A helical face rich in alanine, valine and leucine gives a binder mostly small, nonpolar side chains to grip, with charged residues around them. The chemical problem is to cover that low surface closely while giving the neighboring charges suitable partners or access to water. Here the surface belonged to a DUF4160 domain-containing protein from Longimicrobium sp., and the binder was a nanobody (VHH). All structures were computed models, and every binding outcome was predicted from them rather than measured.

Target sequence: MPVIIREGSWRIWIHTDDHGRPHVHVYRRGARAKILLPTAGAPAGVLSRRAMTDRDAVAAVALVEVYAEELMSAWRRIHGLSETD

Starting nanobody: QVQLVESGGGSVQAGGSLRLSCAASGSGFRSNTDGWYRQAPGKQRELVAAIINEDTFIYADFVKGRFTISRDNAKNTVYLQMNSLKPEDTAVYYCKAAKFPLENRDEIIHYWGQGTQVTVSS

Here is the predicted structure of the unmutated complex.
Amino acid sequence: MPVIIREGSWRIWIHTDDHGRPHVHVYRRGARAKILLPTAGAPAGVLSRRAMTDRDAVAAVALVEVYAEELMSAWRRIHGLSETD
Amino acid sequence: QVQLVESGGGSVQAGGSLRLSCAASGSGFRSNTDGWYRQAPGKQRELVAAIINEDTFIYADFVKGRFTISRDNAKNTVYLQMNSLKPEDTAVYYCKAAKFPLENRDEIIHYWGQGTQVTVSS
Repeated sequence: MPVIIREGSWRIWIHTDDHGRPHVHVYRRGARAKILLPTAGAPAGVLSRRAMTDRDAVAAVALVEVYAEELMSAWRRIHGLSETD
Repeated sequence: QVQLVESGGGSVQAGGSLRLSCAASGSGFRSNTDGWYRQAPGKQRELVAAIINEDTFIYADFVKGRFTISRDNAKNTVYLQMNSLKPEDTAVYYCKAAKFPLENRDEIIHYWGQGTQVTVSS
């Protein structure tokens, strides 16, 4: 699994076998969360989390929104989502 | 019931400076994640700067050291100090915050300010 974003103690990666709504995995110091990528009709949000405080979950969502375009591009590339051939 | 109120916008000559403020109000609200975004006519809204979890500072590439984001926790206010302004910085600037609601809810709530106009003339 490639780590897409490294920011301080934060790591964001995309699982190749994930499906459904675009989302990423965010890790920090043993805590983790699945974060929905923002779309035209919905902001980023928490799908699920483990061992992550409310404060860190807010930060994880904010981090995903900061990198939203890069993460969505990576999601599409990894899962082969294209309107072309 | 959180409200974000931007102030400090206005008109300035190229090379000038402005300091934007974003005060957050509302019972029990304390933001640990704040950002400034901007949108010029006909363009998409883009990140300018963000503070994440009080210790991670992110700036868009176009900032190039000209802007500084900071936070005054006692006033629950985030600032954007804008120096060496250029005409291409002309845009509406929005502050953004997010919070986790009361403990028995799992949904992050996102807040945007109404925006403040920054106009930089040649």

Residues are numbered sequentially along each chain, without an antibody numbering scheme. At the start, the binder's CDR2 lay against target A59, A62 and L63 and made salt bridges to target R28 and R55, while CDR3 reached target P43, V46 and V58. Each round made a replacement in the template, meaning the best design up to that point.

## Round 1: I108->F

In CDR3, binder I108 packed against target V46, V58 and V61. Replacing it with phenylalanine left predicted affinity about the same. The ring lay on target P43 and E65 in a shifted pose, where the framework gained contacts but binder N53 lost its hydrogen bonds. These changes may have offset each other.

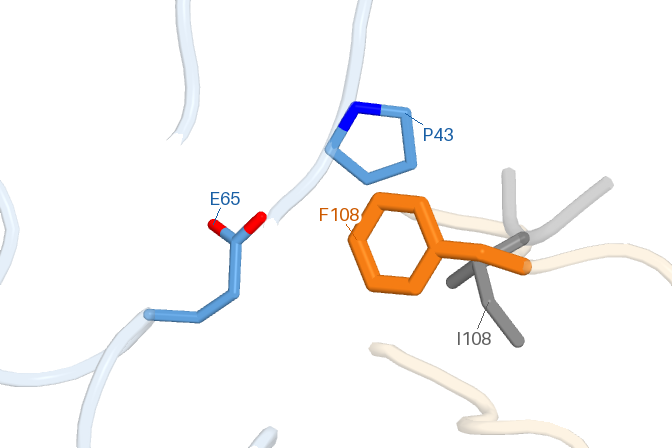
I108->F beside target P43 and E65, with the old binder laid onto the new pose, the old side chain gray, the new one orange and target residues blue. Throughout, dashed lines are the polar contacts of just the one model drawn; the text follows the consensus of the predictions, so the two can differ.

## Round 2: T33->A

Binder T33, in CDR1, rested on target A62 and was trimmed to alanine. Predicted binding hardly moved. A33 only grazed A62, and the pose shifted, rearranging the polar contacts around target R55. The threonine seemed dispensable.

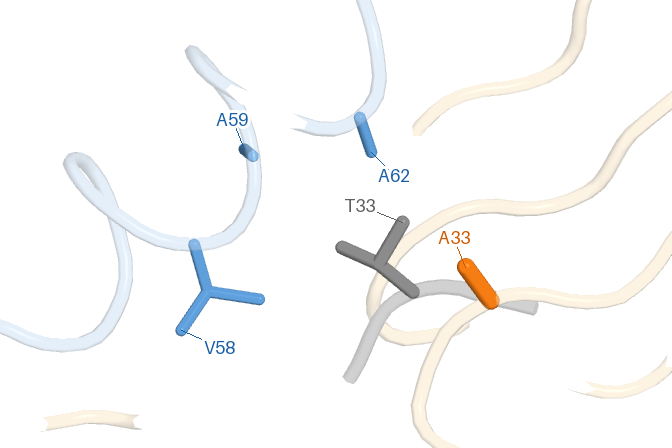
T33->A near target V58, A59 and A62.

## Round 3: I52->T

Threonine replaced binder I52, the CDR2 residue seated on target A59, A62 and L63. Predicted affinity fell sharply. The complex could not be modeled with confidence, so no new contacts could be read. Threonine keeps isoleucine's branching but is shorter and carries a hydroxyl, which probably suited this nonpolar patch poorly.

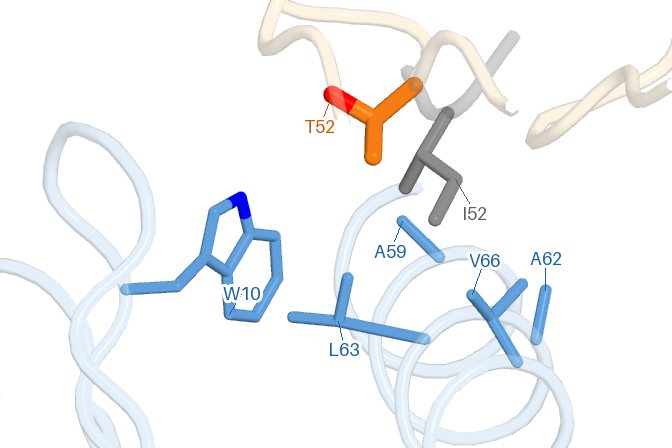
I52->T with target W10, A59, A62, L63 and V66.

## Round 4: I52->L

The same isoleucine, still on target A59, A62 and L63 in the template, became leucine. There was no clear change in predicted affinity, although L52 kept only the L63 contact. Set beside threonine, this suggested that nonpolar bulk mattered more than exact shape. The template kept isoleucine.

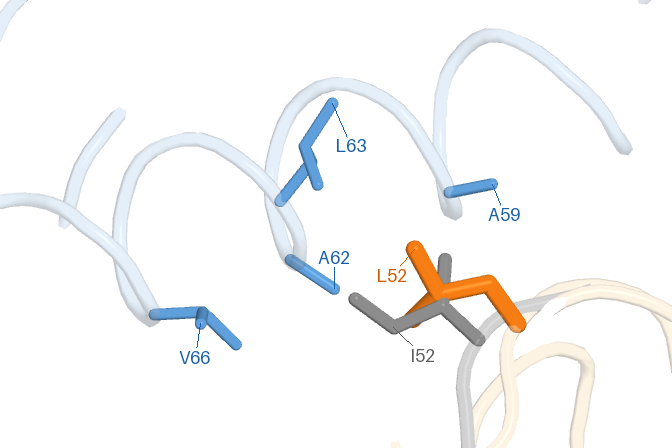
I52->L with target A59, A62, L63 and V66.

## Round 5: H110->R

Binder H110, late in CDR3, leaned on target P43. Arginine in its place was predicted to improve binding. R110 retained that packing and added a hydrogen bond to the backbone of target A44 and a salt bridge to target E65. Its length and dependable positive charge likely engaged partners that histidine had left unused. This design became the template.

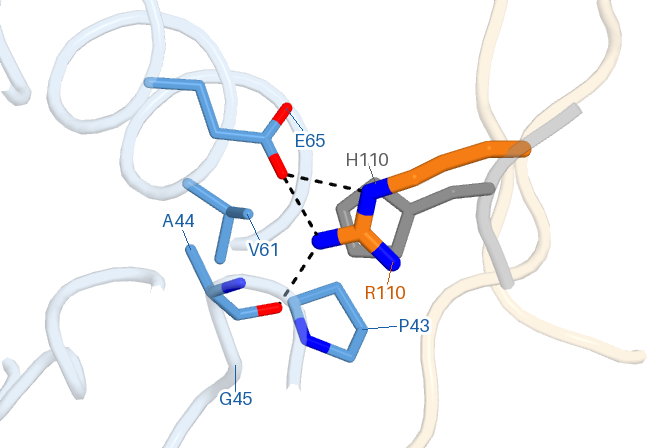
H110->R among target P43, A44, G45, V61 and E65.

## Round 6: I108->F

With R110 in place, binder I108 touched target V58 and V61, and it was again changed to phenylalanine. Predicted affinity stayed about level. The ring settled on target P43 as the pose moved, apparently exchanging one nonpolar patch for another. Isoleucine stayed.

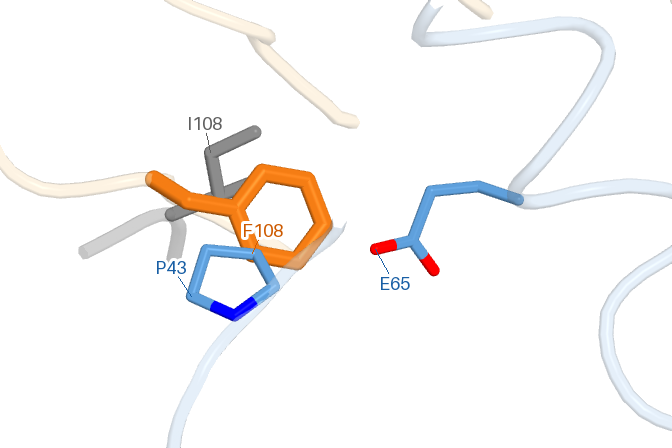
I108->F near target P43 and E65, with the old binder laid onto the new pose.

## Round 7: F100->A

Alanine replaced binder F100, a CDR3 ring that covered target D54, A57 and V58. The effect on predicted binding was negligible. A100 touched only D54, but binder N32 picked up target V58 and binder N53 packed against target R55, which may have compensated. The template kept F100.

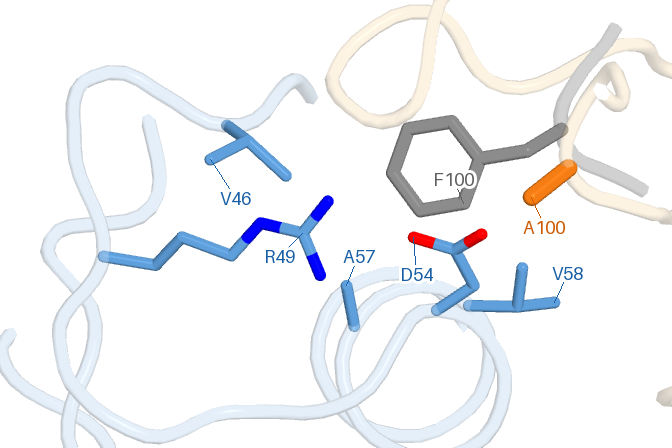
F100->A with target V46, R49, D54, A57 and V58.

## Round 8: E54->L

Binder E54, in CDR2, formed a salt bridge with target R55. Exchanging it for leucine was predicted to impair binding. L54 found no lasting partner, and the pose shifted. Binder D55 took up a bridge to R55, while binder N32 and N53 lost contacts, so the cost may have come from the wider rearrangement as well as the missing charge.

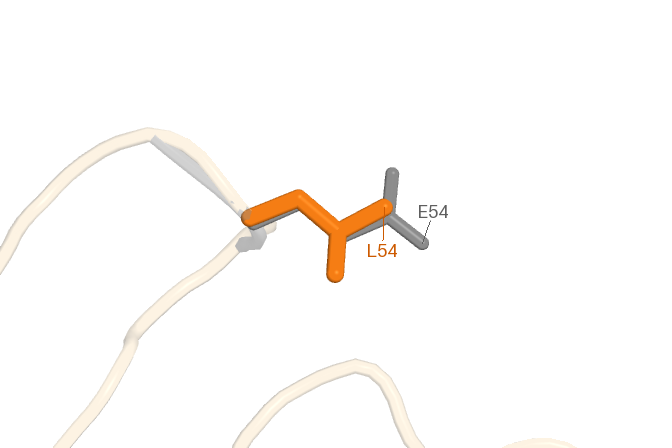
E54->L, with no target residue close enough to be drawn.

## Round 9: R110->Y

Tyrosine was tried in place of binder R110, which engaged target P43, A44 and E65. Predicted affinity fell. In a shifted pose, Y110 still lay on P43 but made neither the backbone hydrogen bond nor the salt bridge. Both histidine and tyrosine had offered packing alone, pointing to polar contacts as arginine's likely advantage.

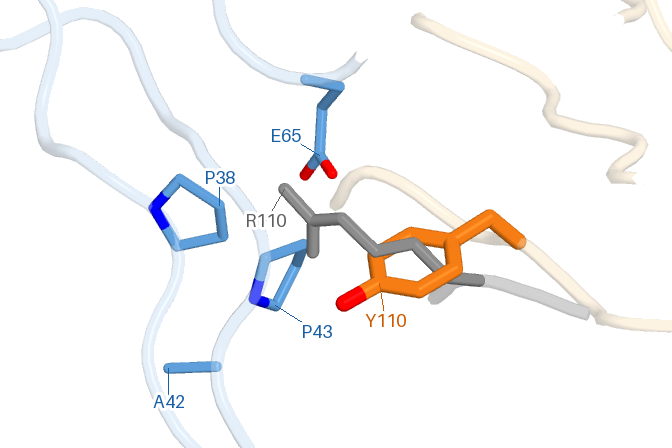
R110->Y near target P38, A42, P43 and E65, with the old binder laid onto the new pose.

## Round 10: A98->L

Binder A98, in CDR3, scarcely reached target V58 and was enlarged to leucine. Predicted affinity was essentially unchanged. L98 packed against target V58 and A62, while binder F100 lost its contact with target A57. The net gain in packing was perhaps too small to matter, and alanine remained.

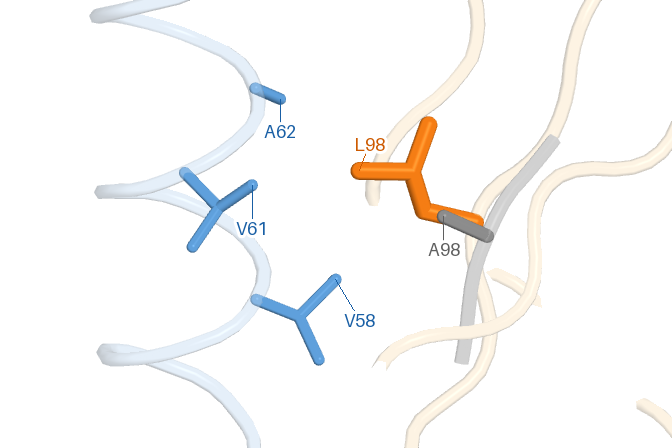
A98->L facing target V58, V61 and A62.

## Round 11: T33->M

Methionine replaced binder T33, which sat on target A62. Binding was predicted to be much as before. M33 reached target V66 in a new pose that added framework contacts but cost some at binder N32 and N53. With a shorter and a longer side chain both tolerated, this position appeared undemanding.

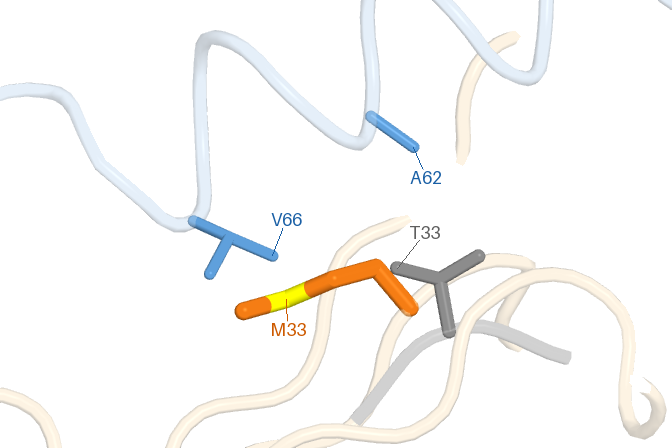
T33->M near target A62 and V66, with the old binder laid onto the new pose.

## Round 12: A98->F

Binder A98, with its glancing contact to target V58, next became phenylalanine. Predicted affinity rose, and F98 joined R110 in the template. The ring covered target V58 and A62, and binder T56 gained a hydrogen bond to target W10. Leucine had reached the same residues without benefit, so the broader, more rigid ring may have fitted the low helical surface better, though the new hydrogen bond could also have contributed.

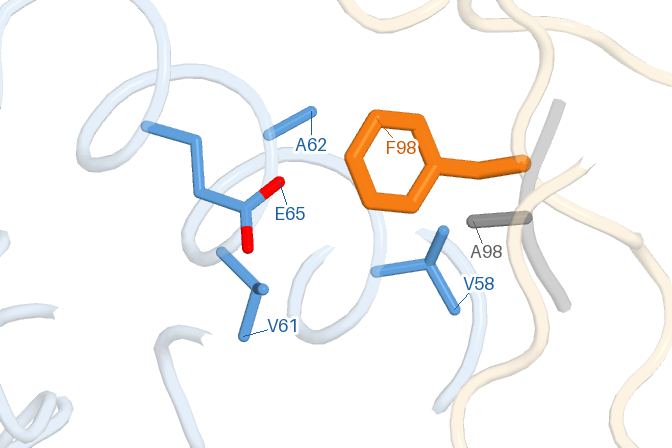
A98->F facing target V58, V61, A62 and E65.

## Round 13: I108->F

In the template carrying F98, binder I108 packed only against target V61. Phenylalanine here was predicted to impair binding. F108 touched target V46 as well as V61, but the hydrogen bond from binder T56 to target W10 disappeared. The local contacts did not explain the decline; the extra bulk may have disturbed how this template sat.

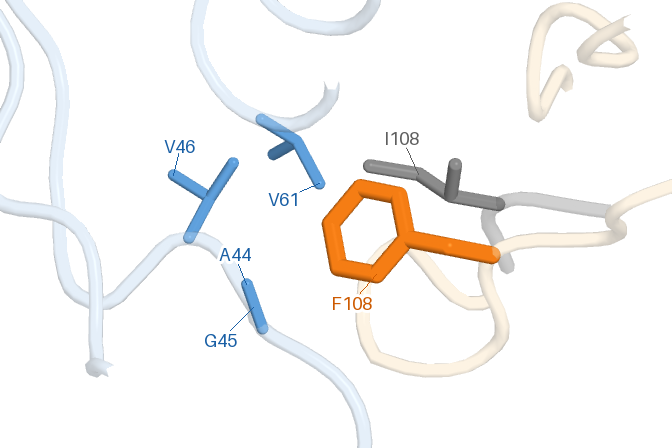
I108->F with target A44, G45, V46 and V61.

## Round 14: N53->L

Binder N53, in CDR2, hydrogen-bonded to target R55 and D56 and packed against R55 and A59. With leucine in its place, predicted affinity rose, and L53 was carried forward. It lay on target R55, V58 and A59, plausibly extending the nonpolar cover along the helix, since even arginine has a hydrocarbon stem.

The pose also shifted and drew in the binder's framework: Y37 hydrogen-bonded to the backbone of target V66, R45 paired with target E69, and L47 reached target Y67. Binder I52 left target A59, and the salt bridges from binder E54 to target R55 and from binder D55 to target R28 were lost. The same framework contacts had appeared without benefit in rounds 1 and 11, so they were probably not the whole explanation.

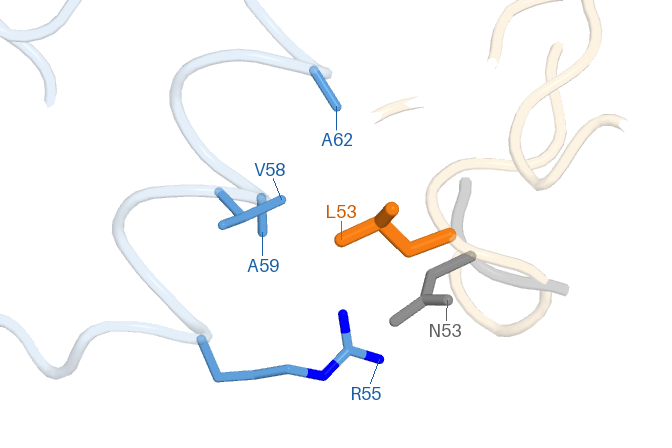
N53->L with target R55, V58, A59 and A62, with the old binder laid onto the new pose.

## Round 15: I108->F

Binder I108 now only brushed target P43, A44, V61 and E65. Changing it to phenylalanine made little difference to predicted affinity. The ring packed against P43 and E65, which binder R110 already engaged, so it may have added little of use. Isoleucine was retained.

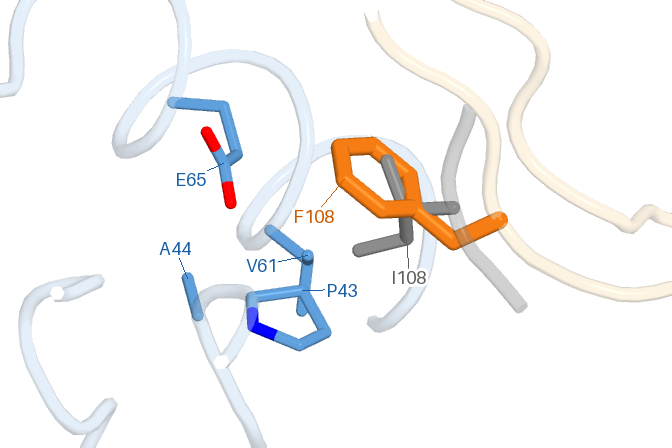
I108->F with target P43, A44, V61 and E65.

## Round 16: E107->R

Binder E107, in CDR3, had no persistent contact with the target, and arginine reversed its charge. Predicted binding held steady. R107 found no partner either, which suggested that the position lay outside the working interface.

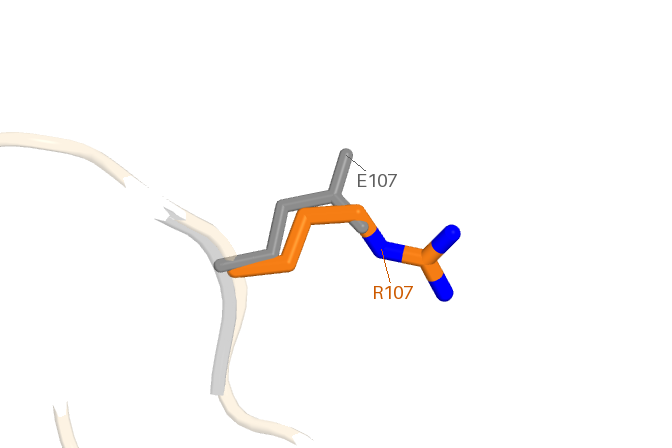
E107->R, with no target residue near enough to be shown.

## Round 17: L102->Y

Tyrosine replaced binder L102, a CDR3 residue resting on target V58. Predicted affinity neither rose nor fell appreciably. Y102 kept V58 and reached target R55, while binder I52 lost its contact with target A62, possibly an even trade. The template kept leucine.

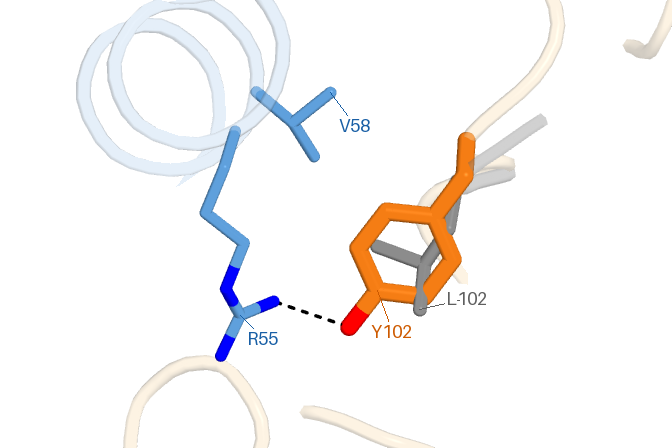
L102->Y beside target R55 and V58.

## Round 18: I58->W

Binder I58, in CDR2, lay against target E7 and Y67. Its replacement with tryptophan was predicted to impair binding. W58 touched target W10, L63 and Y67 but left E7, and binder I52 came away from target V66. The large indole may have won its contacts at the expense of its neighbor's fit.

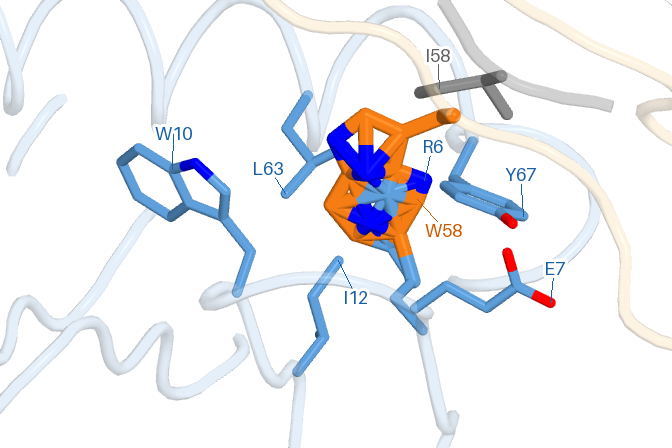
I58->W among target R6, E7, W10, I12, L63 and Y67.

## The resulting design

The best design came from round 14 and carried N53->L/A98->F/H110->R. Its predicted binding was far better than that of the starting nanobody, although its interface was modeled with only moderate confidence.

Final nanobody: QVQLVESGGGSVQAGGSLRLSCAASGSGFRSNTDGWYRQAPGKQRELVAAIILEDTFIYADFVKGRFTISRDNAKNTVYLQMNSLKPEDTAVYYCKAFKFPLENRDEIIRYWGQGTQVTVSS

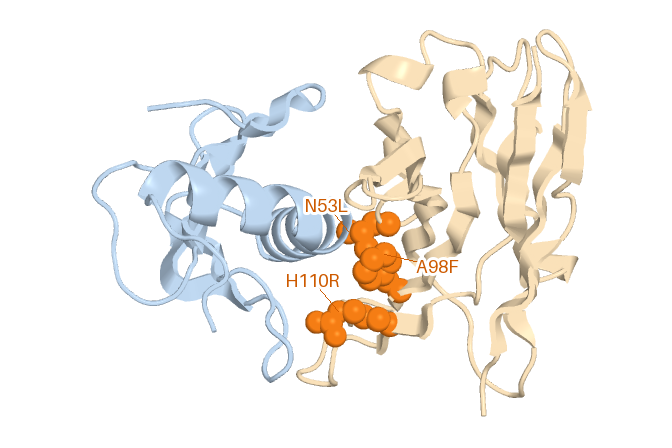
The final complex, with the target pale blue, the binder pale orange and the side chains that differ from the start as orange spheres.

The predictions favored broad nonpolar cover of the target helix from R55 to Y67. In the final model, binder L53 lay on target R55, V58 and A59, and binder I52 on target A62, L63 and V66. Binder F98 had moved to target E65 and V66, and binder F100 to target V61, A62 and E65. Position 52 called for an aliphatic side chain such as isoleucine or leucine, position 53 did better with leucine than asparagine, and position 98 gained from an aromatic ring where leucine gave nothing.

Around that core, the models favored arginine at binder position 110, packed against target P43 and paired with target E65; its hydrogen bond to A44 did not persist. Binder D55 paired with target R55, and framework residues Y37, Q44, R45 and L47 met the target between V66 and S73, though none of these was varied.

The predictions argued most strongly against a small polar residue such as threonine at binder position 52, and also against tyrosine at 110, tryptophan at 58 and, in the earlier pose, leucine at 54. Bulk alone was not rewarded: phenylalanine at 108 never helped and once impaired predicted binding. The favored binder covered the helix with closely fitting hydrophobic side chains and placed a long positive one beside target E65.